# Design review: a minibinder for a Butyrivibrio VbhA domain protein

The starting design was a helical minibinder of 94 residues, modelled against an antitoxin VbhA domain-containing protein from Butyrivibrio.

Target, possibly one domain of the protein: MEIEECIKDAFEDSMQLFVQTEEYKKERDEINDMIITFRAMLDVNRQLQFNEIVDAITVADGKLASEAYLHGVVEGIALREKIIG

Starting design: DSEKELKKMFAKILKKMVKSKLKTAKKVNKNMVKMAKKLYGSEDDDVEDLVDDVYDYYIDLVDNEAKSIDDLNKIRKSALTIHYVVSVLVIILP

Computed backbone of the complex, before any changes:
């Protein structure tokens, strides 16, 4: 298994641990209720566009966070090798 | 008017989503620091304290300083780079 893949897996495992907590689920449900209320005020075409936008933002944020973590580990390893030699 | 009201509702939803993402990121990064401390045998809490302070600062910005959807997006993007900083610190501190 490549070291980059191991790093991303560890990050995702930590994320999965927290999304299963009751605290997260309660916050998720509150947000979902607000989304349902807001979406009901839109016509059908705008409802579809809103859902696509929310999905796209969620995917993009997840990818950005994962890549930021990976690059930080890679850069940190390179920096540590320069310091320690 | 109704358009202004819809915009306010959307901003409220985005605000809650950003806060939820920040709370989750805080817990994930603290866990990663704790795991690194076990691997290196460190008892130093400085990185954990930094993670707490930085994320609590961003959560306060969302609650108290964000005045627009654009403000919320700027805070969200800036906070995502914290993963990079924490990752570097975890690697170089031991």
């Amino acid at each position: 298994m490549e070291i980059e893949e191991c790093i991303k897996d560890a990050f995702e495992d930590s994320m999965q641990l927290f999304v299963q907590t009751e605290e997260y689920k309660k916050e998720r449900d509150e947000i979902n209720d607000m989304i349902i209320t807001f979406r009901a005020m839109l016509d059908v075409n705008r409802q579809l566009q809103f859902n696509e936008i929310v999905d796209a933002i969620t995917v993009a944020d997840g990818k950005l966070a994962s890549e930021a973590y990976l690059h930080g580990v890679v850069e940190g390893i390179a920096l540590r090798e320069k310091i320690i030699g | 008017d109704s358009e202004k009201e819809l915009k306010k509702m959307f901003a409220k939803i985005l605000k809650k989503m950003v806060k939820s993402k920040l709370k989750t990121a805080k817990k994930v990064n603290k866990n990663m620091v704790k795991m690194a401390k076990k691997l290196y045998g460190s008892e130093d809490d400085d990185v954990e304290d930094l993670v707490d302070d930085v994320y609590d600062y961003y959560i306060d910005l969302v609650d108290n300083e964000a005045k627009s959807i654009d403000d919320l997006n700027k805070i969200r993007k800036s906070a995502l780079t914290i993963h990079y900083v924490v990752s570097v610190l975890v690697i170089i501190l031991p």

Binder helix 1 laid Leu6, Met9, Phe10 and Ile13 over a hydrophobic patch around target Phe38, then ran on to target Phe18, Met15 and Phe11, its lysines pairing with acidic residues along the way. Helix 3 followed the target's last helix from Asp61 to Arg80. All structures and outcomes here were computed predictions, untested by experiment.

## Phenylalanine for Tyr84

Phenylalanine in place of Tyr84 left predicted binding essentially unchanged. On helix 3, either ring lay against target Ala68, His71, Gly72 and Glu75, suggesting that the hydroxyl added little. The starting design remained the current lead.

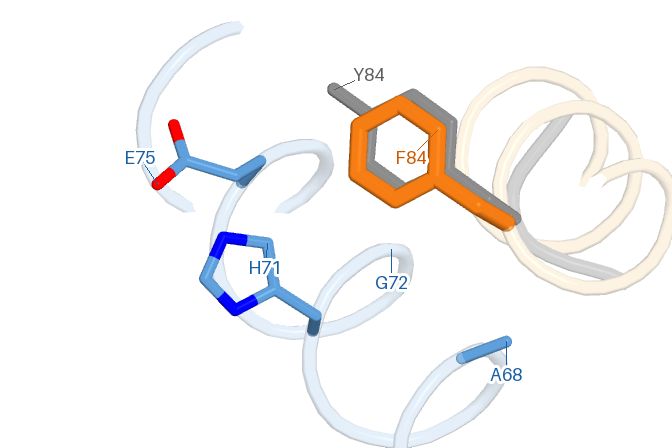
Binder Tyr84 (gray) and its phenylalanine replacement (orange), with target Ala68, His71, Gly72 and Glu75 (blue). Dashes in these pictures mark polar contacts in a single prediction; only those that persist from model to model count as bonds in the text.

## Proline for Leu80

Proline in place of Leu80 was predicted to boost binding, and this variant became the current lead. The helix 3 leucine had touched target Asp61 and Leu64; proline kept only Leu64. Binder Asn29 gained a hydrogen bond to target Tyr69 and binder Tyr40 reached target Arg80, while binder Met32 and Ser87 left target Tyr69 and Val73, respectively. Proline usually strains a helix, but here it may have settled the binder into a better position.

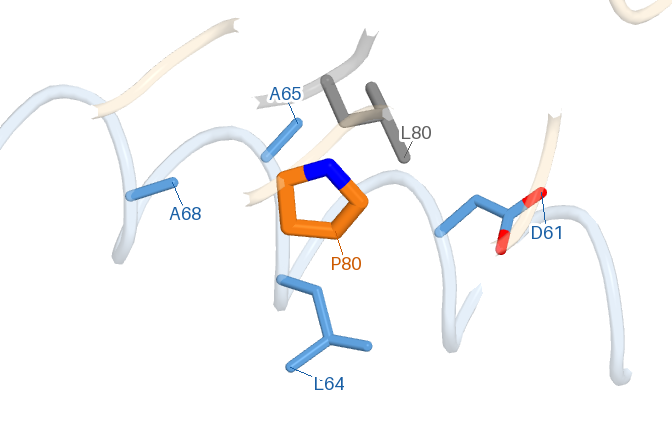
Proline in place of binder Leu80, with target Asp61, Leu64, Ala65 and Ala68.

## Isoleucine for Lys16, leucine for Ser87

With isoleucine in place of Lys16 and leucine in place of Ser87, predicted binding was greatly reduced. The variant could not be placed reliably. Lys16 had formed a salt bridge with target Glu30, and Ser87 had sat against target Tyr69 and Gly72. Lost charge pairing or crowding near the glycine could have been responsible.

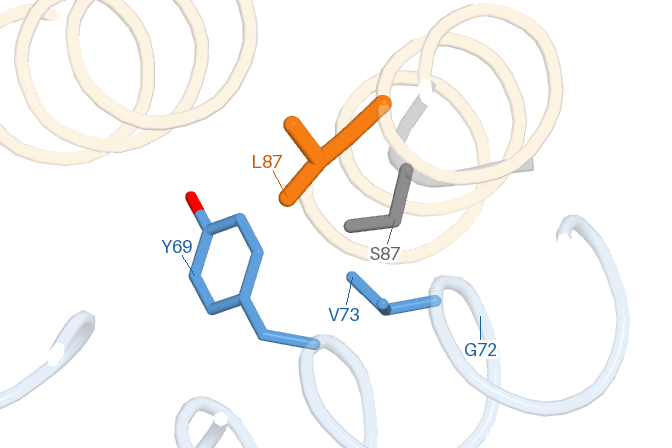
Leucine in place of binder Ser87, overlaid on the earlier pose beside target Tyr69, Gly72 and Val73.

## Phenylalanine for Thr24, leucine for Ile91

The variant with phenylalanine in place of Thr24 and leucine in place of Ile91 badly underperformed in silico, yielding no dependable complex. Thr24 had touched target Met15 and Phe18, while Ile91 had nestled among target Val73, Gly76, Ile77 and Arg80. Either the bulky ring or the shifted branch may have fitted poorly.

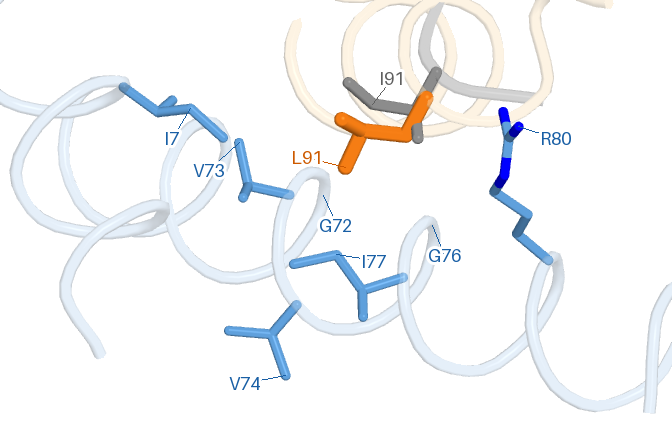
Leucine in place of binder Ile91, with target residues including Val73, Gly76, Ile77 and Arg80.

## Arginine for Ser20

Arginine in place of Ser20 was predicted to diminish binding. The helix 1 serine had only grazed the target, whereas arginine rested on target Tyr24 and Ile31. However, binder Asn29 lost target Tyr69, and binder His83 lost target Ala65. Accommodating the long, charged side chain may have cost more elsewhere than it gained locally.

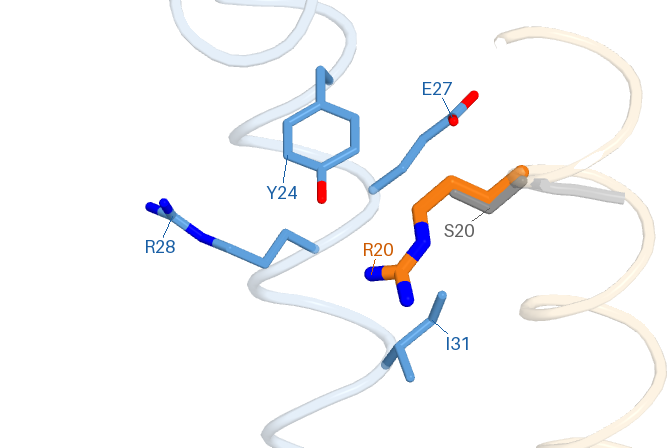
Arginine in place of binder Ser20, with target Tyr24, Glu27, Arg28 and Ile31.

## Leucine for Phe10 and Arg76

Leucine in place of both Phe10 and Arg76 was predicted to be very harmful, and the binder's placement became uncertain. Phe10 had met target Phe38 and Phe50, and Arg76 had paired with target Asp61. Aromatic packing and a salt bridge were removed together, so this variant could not separate their effects.

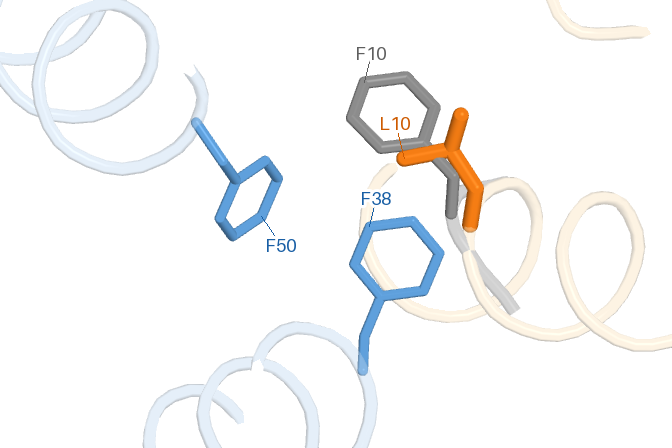
Leucine in place of binder Phe10, with target Phe38 and Phe50.

## Threonine for Asn29, asparagine for Ser87

Predicted binding was reduced by threonine in place of Asn29 with asparagine in place of Ser87. Threonine lost the hydrogen bond to target Tyr69, and binder His83 also left that ring. Asn87 added target Val73, and binder Met32 reached target Ala10 and Tyr69, but the extra packing apparently did not compensate.

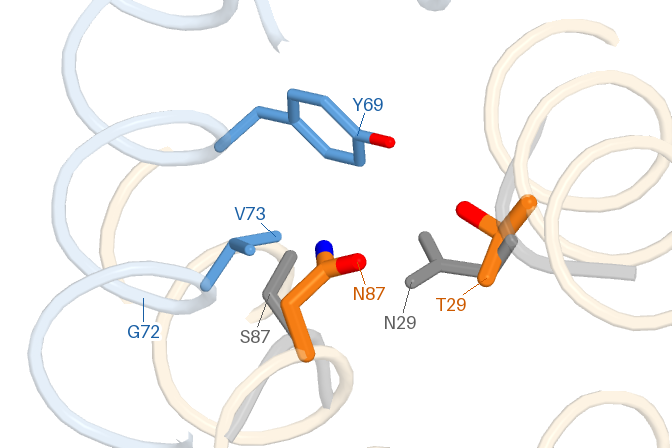
Asparagine in place of binder Ser87 and threonine in place of Asn29, with target Tyr69, Gly72 and Val73.

## Alanine for Leu6, tyrosine for Ser87

Alanine in place of Leu6 with tyrosine in place of Ser87 was predicted to diminish binding sharply. No trustworthy arrangement emerged. Alanine probably covered less of target Phe38 and Met41 than leucine had, while tyrosine may have been too large for the space over target Gly72.

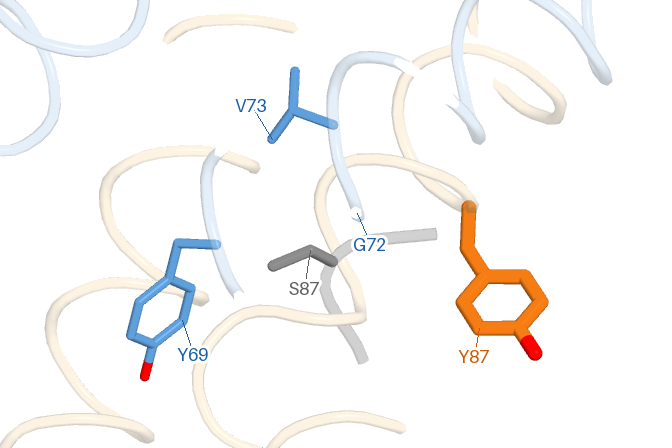
Tyrosine in place of binder Ser87, overlaid on the earlier pose beside target Tyr69, Gly72 and Val73.

## Leucine for Arg76

On its own, leucine in place of Arg76 greatly reduced predicted binding and left the pose unresolved. Leucine could not replace the salt bridge from helix 3 to target Asp61, which suggested that this pairing was an anchor. The swap was enough to account for the earlier double-leucine result, leaving the importance of binder Phe10 open.

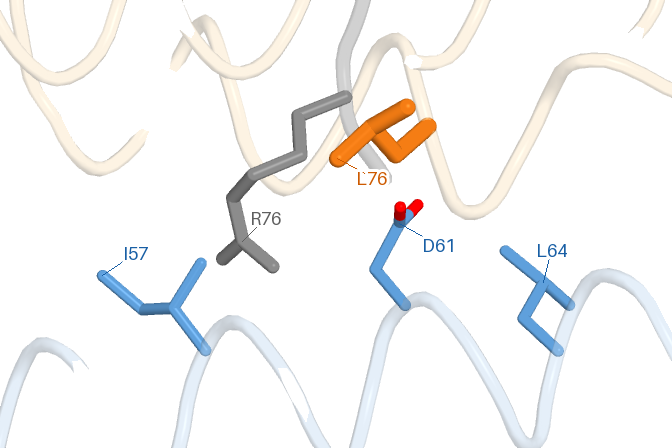
Leucine in place of binder Arg76, with target Ile57, Asp61 and Leu64.

## Alanine for Met35, proline for Tyr55

Alanine in place of Met35 with proline in place of Tyr55 underperformed in silico. Alanine gave up methionine's contact with target Ala10, and proline lost a glancing touch on target Tyr69. Binder Asn29 and Tyr40 also parted from target Tyr69 and Arg80. Lost packing or distortion of helix 2 by proline could have contributed.

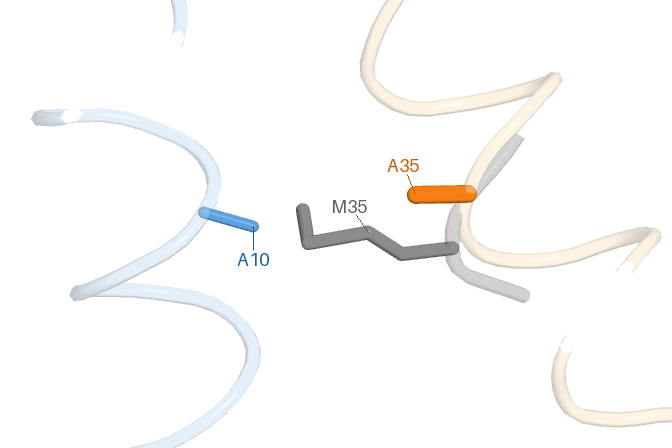
Alanine in place of binder Met35, with target Ala10.

## Glutamine for Ser20, methionine for Thr24

Glutamine in place of Ser20 with methionine in place of Thr24 was predicted to be helpful, and both entered the current lead. Gln20 settled against target Tyr24, which serine had only brushed, and Met24 kept threonine's partners, target Met15 and Phe18. Binder Glu3 gained a salt bridge to target Arg46, although some packing on target Asp61 and Arg80 disappeared. Longer, uncharged side chains may have filled this stretch better, but neither swap was tested alone.

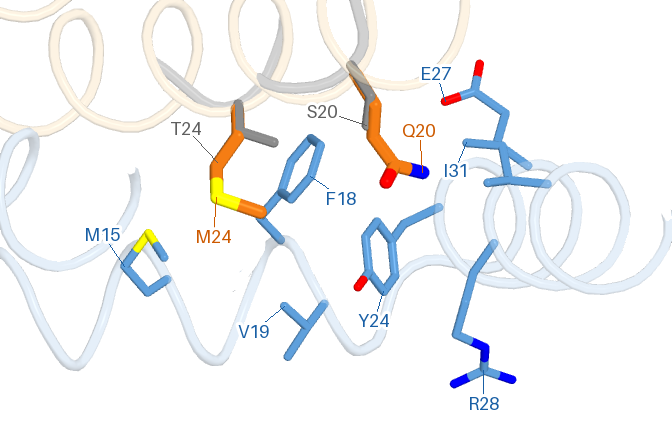
Methionine in place of binder Thr24 and glutamine in place of Ser20, with target Met15, Phe18, Tyr24 and Ile31.

## Serine for Lys27, leucine for Met32

With serine in place of Lys27 and leucine in place of Met32, predicted binding was improved, and both were carried forward. Serine still touched target Phe18. Leucine lay against target Tyr69 and Val73, where methionine had been only loosely engaged. Binder Lys23 gained a salt bridge to target Glu23, while binder His83 lost target Tyr69. Snugger hydrophobic packing was a plausible reason, though the credit belonged to the pair.

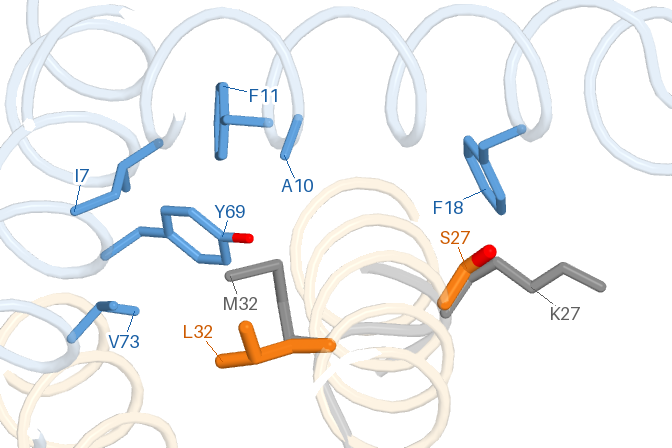
Leucine in place of binder Met32 and serine in place of Lys27, with target Phe11, Phe18, Tyr69 and Val73.

## Valine for Pro94

Valine in place of Pro94 outperformed the current lead in silico and replaced it. Both versions of this terminal loop residue made a backbone hydrogen bond to target Arg80, so the contacts did not explain the gain.

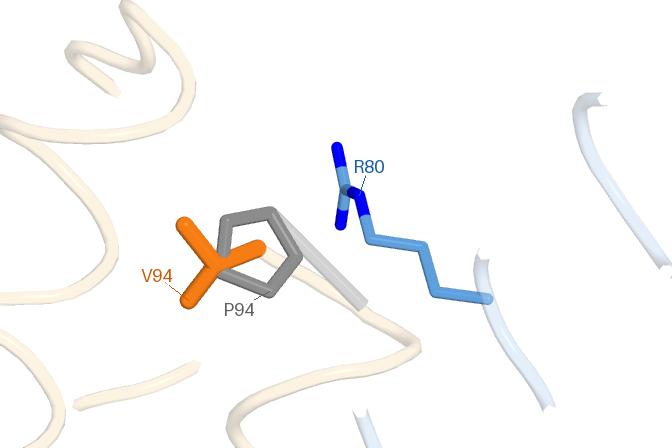
Valine in place of binder Pro94, with target Arg80.

## Tyrosine for Lys21, asparagine for Ser87

Tyrosine in place of Lys21 with asparagine in place of Ser87 was predicted to be harmful. Lysine's hydrogen bonds to the backbone of target Ile57 and Thr58 gave way to ring packing on target Asp61 and Ala65. Asn87 kept target Gly72, added Tyr69 and bonded to the backbone of Ala68. Farther off, binder Glu3 lost its salt bridge. From this variant alone, either swap could have carried the cost.

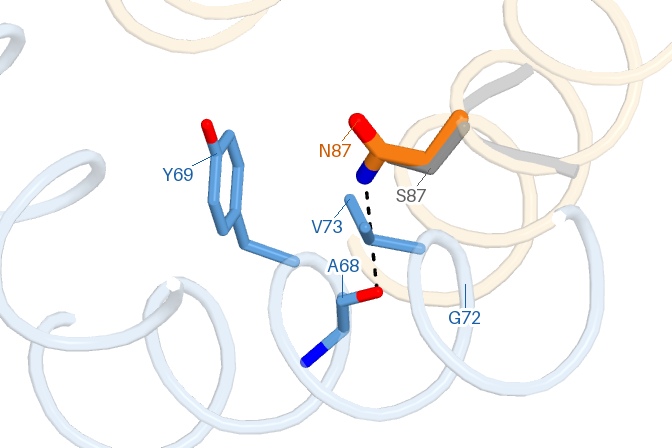
Asparagine in place of binder Ser87, with target Ala68, Tyr69, Gly72 and Val73.

## Aspartate for Asn31, asparagine for Ser87

Aspartate in place of Asn31 with asparagine in place of Ser87 reduced predicted binding. Asp31 added a hydrogen bond to its existing neighbour, target Ser14, and Asn87 bonded to the backbone of target Tyr69, but binder Ile91 lost target Val73. The new bonds may not have repaid the cost of taking polar groups out of water.

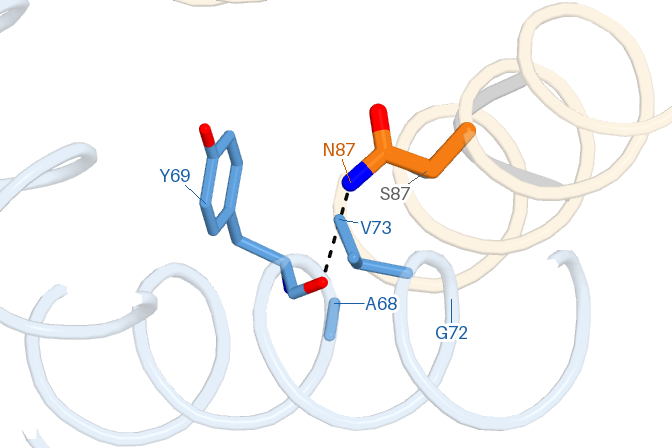
Asparagine in place of binder Ser87, beside target Ala68, Tyr69, Gly72 and Val73.

## Isoleucine for Ser27 and Val28

Isoleucine in place of both Ser27 and Val28 underperformed in silico. Ile27 simply kept serine's contact with target Phe18, while Ile28 retained target Phe11, Ser14 and Tyr69 but lost Met15. The added bulk found no new partners, perhaps because this part of helix 1 already fitted closely.

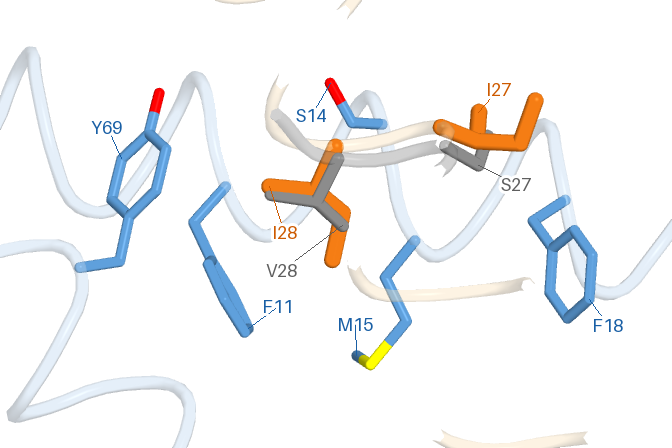
Isoleucine in place of binder Ser27 and Val28, with target Phe11, Ser14, Met15, Phe18 and Tyr69.

## Tryptophan for Ile13, arginine for Val88

Tryptophan in place of Ile13 with arginine in place of Val88 was predicted to diminish binding severely. Trp13 kept target Met34, Ile35 and Phe38, adding Phe50 and a hydrogen bond to the Met34 backbone. Arg88 extended beyond target Gly72 to Glu75. Yet binder Leu6 shifted from target Phe38 and Met41 to Arg46, and binder Lys16 left target Ile31, suggesting that the extra bulk displaced existing packing.

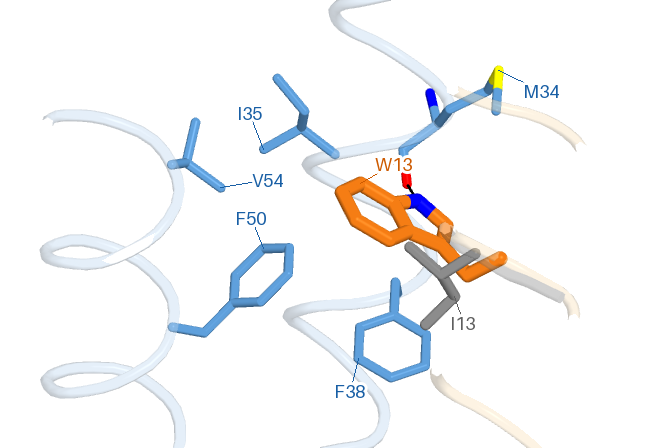
Tryptophan in place of binder Ile13, with the old binder overlaid on the new pose beside target Met34, Ile35, Phe38 and Phe50.

## Tyrosine for Lys21, glutamine for Asn73

Tyrosine in place of Lys21 with glutamine in place of Asn73 was predicted to be harmless but no better, so the current lead stood. Tyr21 again traded hydrogen bonds for packing on target Asp61 and Ala65, and binder position 73 had no lasting target contact in either form. This pointed to Asn87 as the likelier liability in the earlier Tyr21 variant.

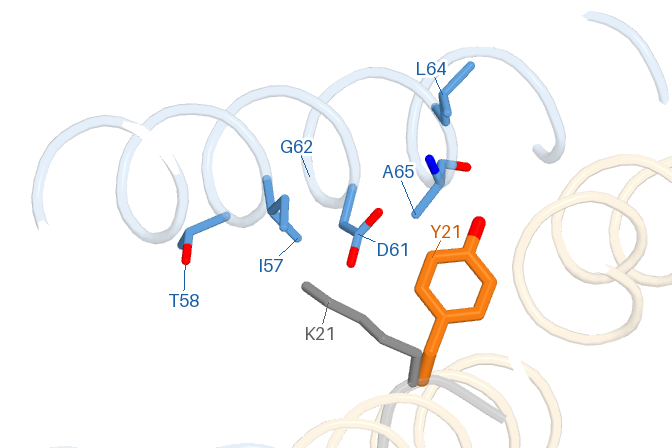
Tyrosine in place of binder Lys21, with target Ile57, Thr58, Asp61 and Ala65.

## The resulting design

The best design was the variant that added Val94 to the earlier Pro80, Gln20, Met24, Ser27 and Leu32 swaps. It far outperformed the start in silico, and its interface was predicted with confidence.

Final design: DSEKELKKMFAKILKKMVKQKLKMAKSVNKNLVKMAKKLYGSEDDDVEDLVDDVYDYYIDLVDNEAKSIDDLNKIRKSAPTIHYVVSVLVIILV

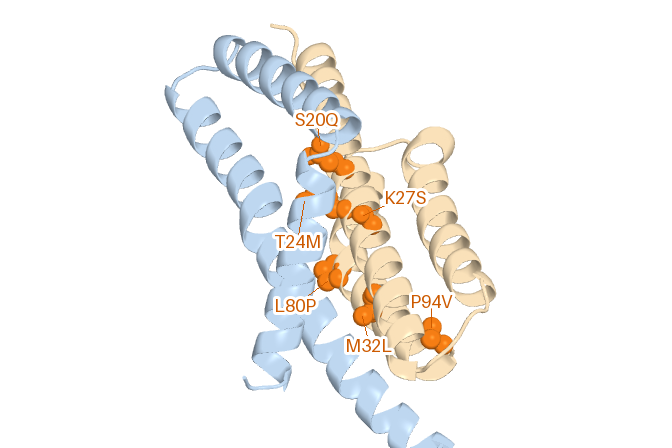
The final complex, with the target pale blue, the binder pale orange and side chains that differ from the start as orange spheres.

## What the predictions favored

On helix 1, the predictions favored a hydrophobic face, with binder Leu6, Met9, Phe10 and Ile13 around target Phe38, and binder Met24, Val28 and Leu32 spanning target Phe18, Met15, Tyr69 and Val73. Neutral Gln20 and small Ser27 accompanied them, while binder Glu3, Lys16 and Lys23 supplied salt bridges. Most of these preferences rested on contacts or paired swaps.

On helix 3, the clearest preference was for binder Arg76 opposite target Asp61. Proline was favored over leucine at binder position 80, either aromatic ring served at 84, and valine was preferred to proline at the terminus. Compact Ser87 and Val88 covered target Gly72, with binder Ile91 seated by target Gly76.

The predictions argued against leucine at binder position 76, arginine at 20 and larger side chains at 87, although that position was never changed alone. They also disfavored enlarging binder positions 13 and 88, or 27 and 28, together. Extra local contacts often came with losses elsewhere, so the fit of both helices appeared to matter more than any added touch.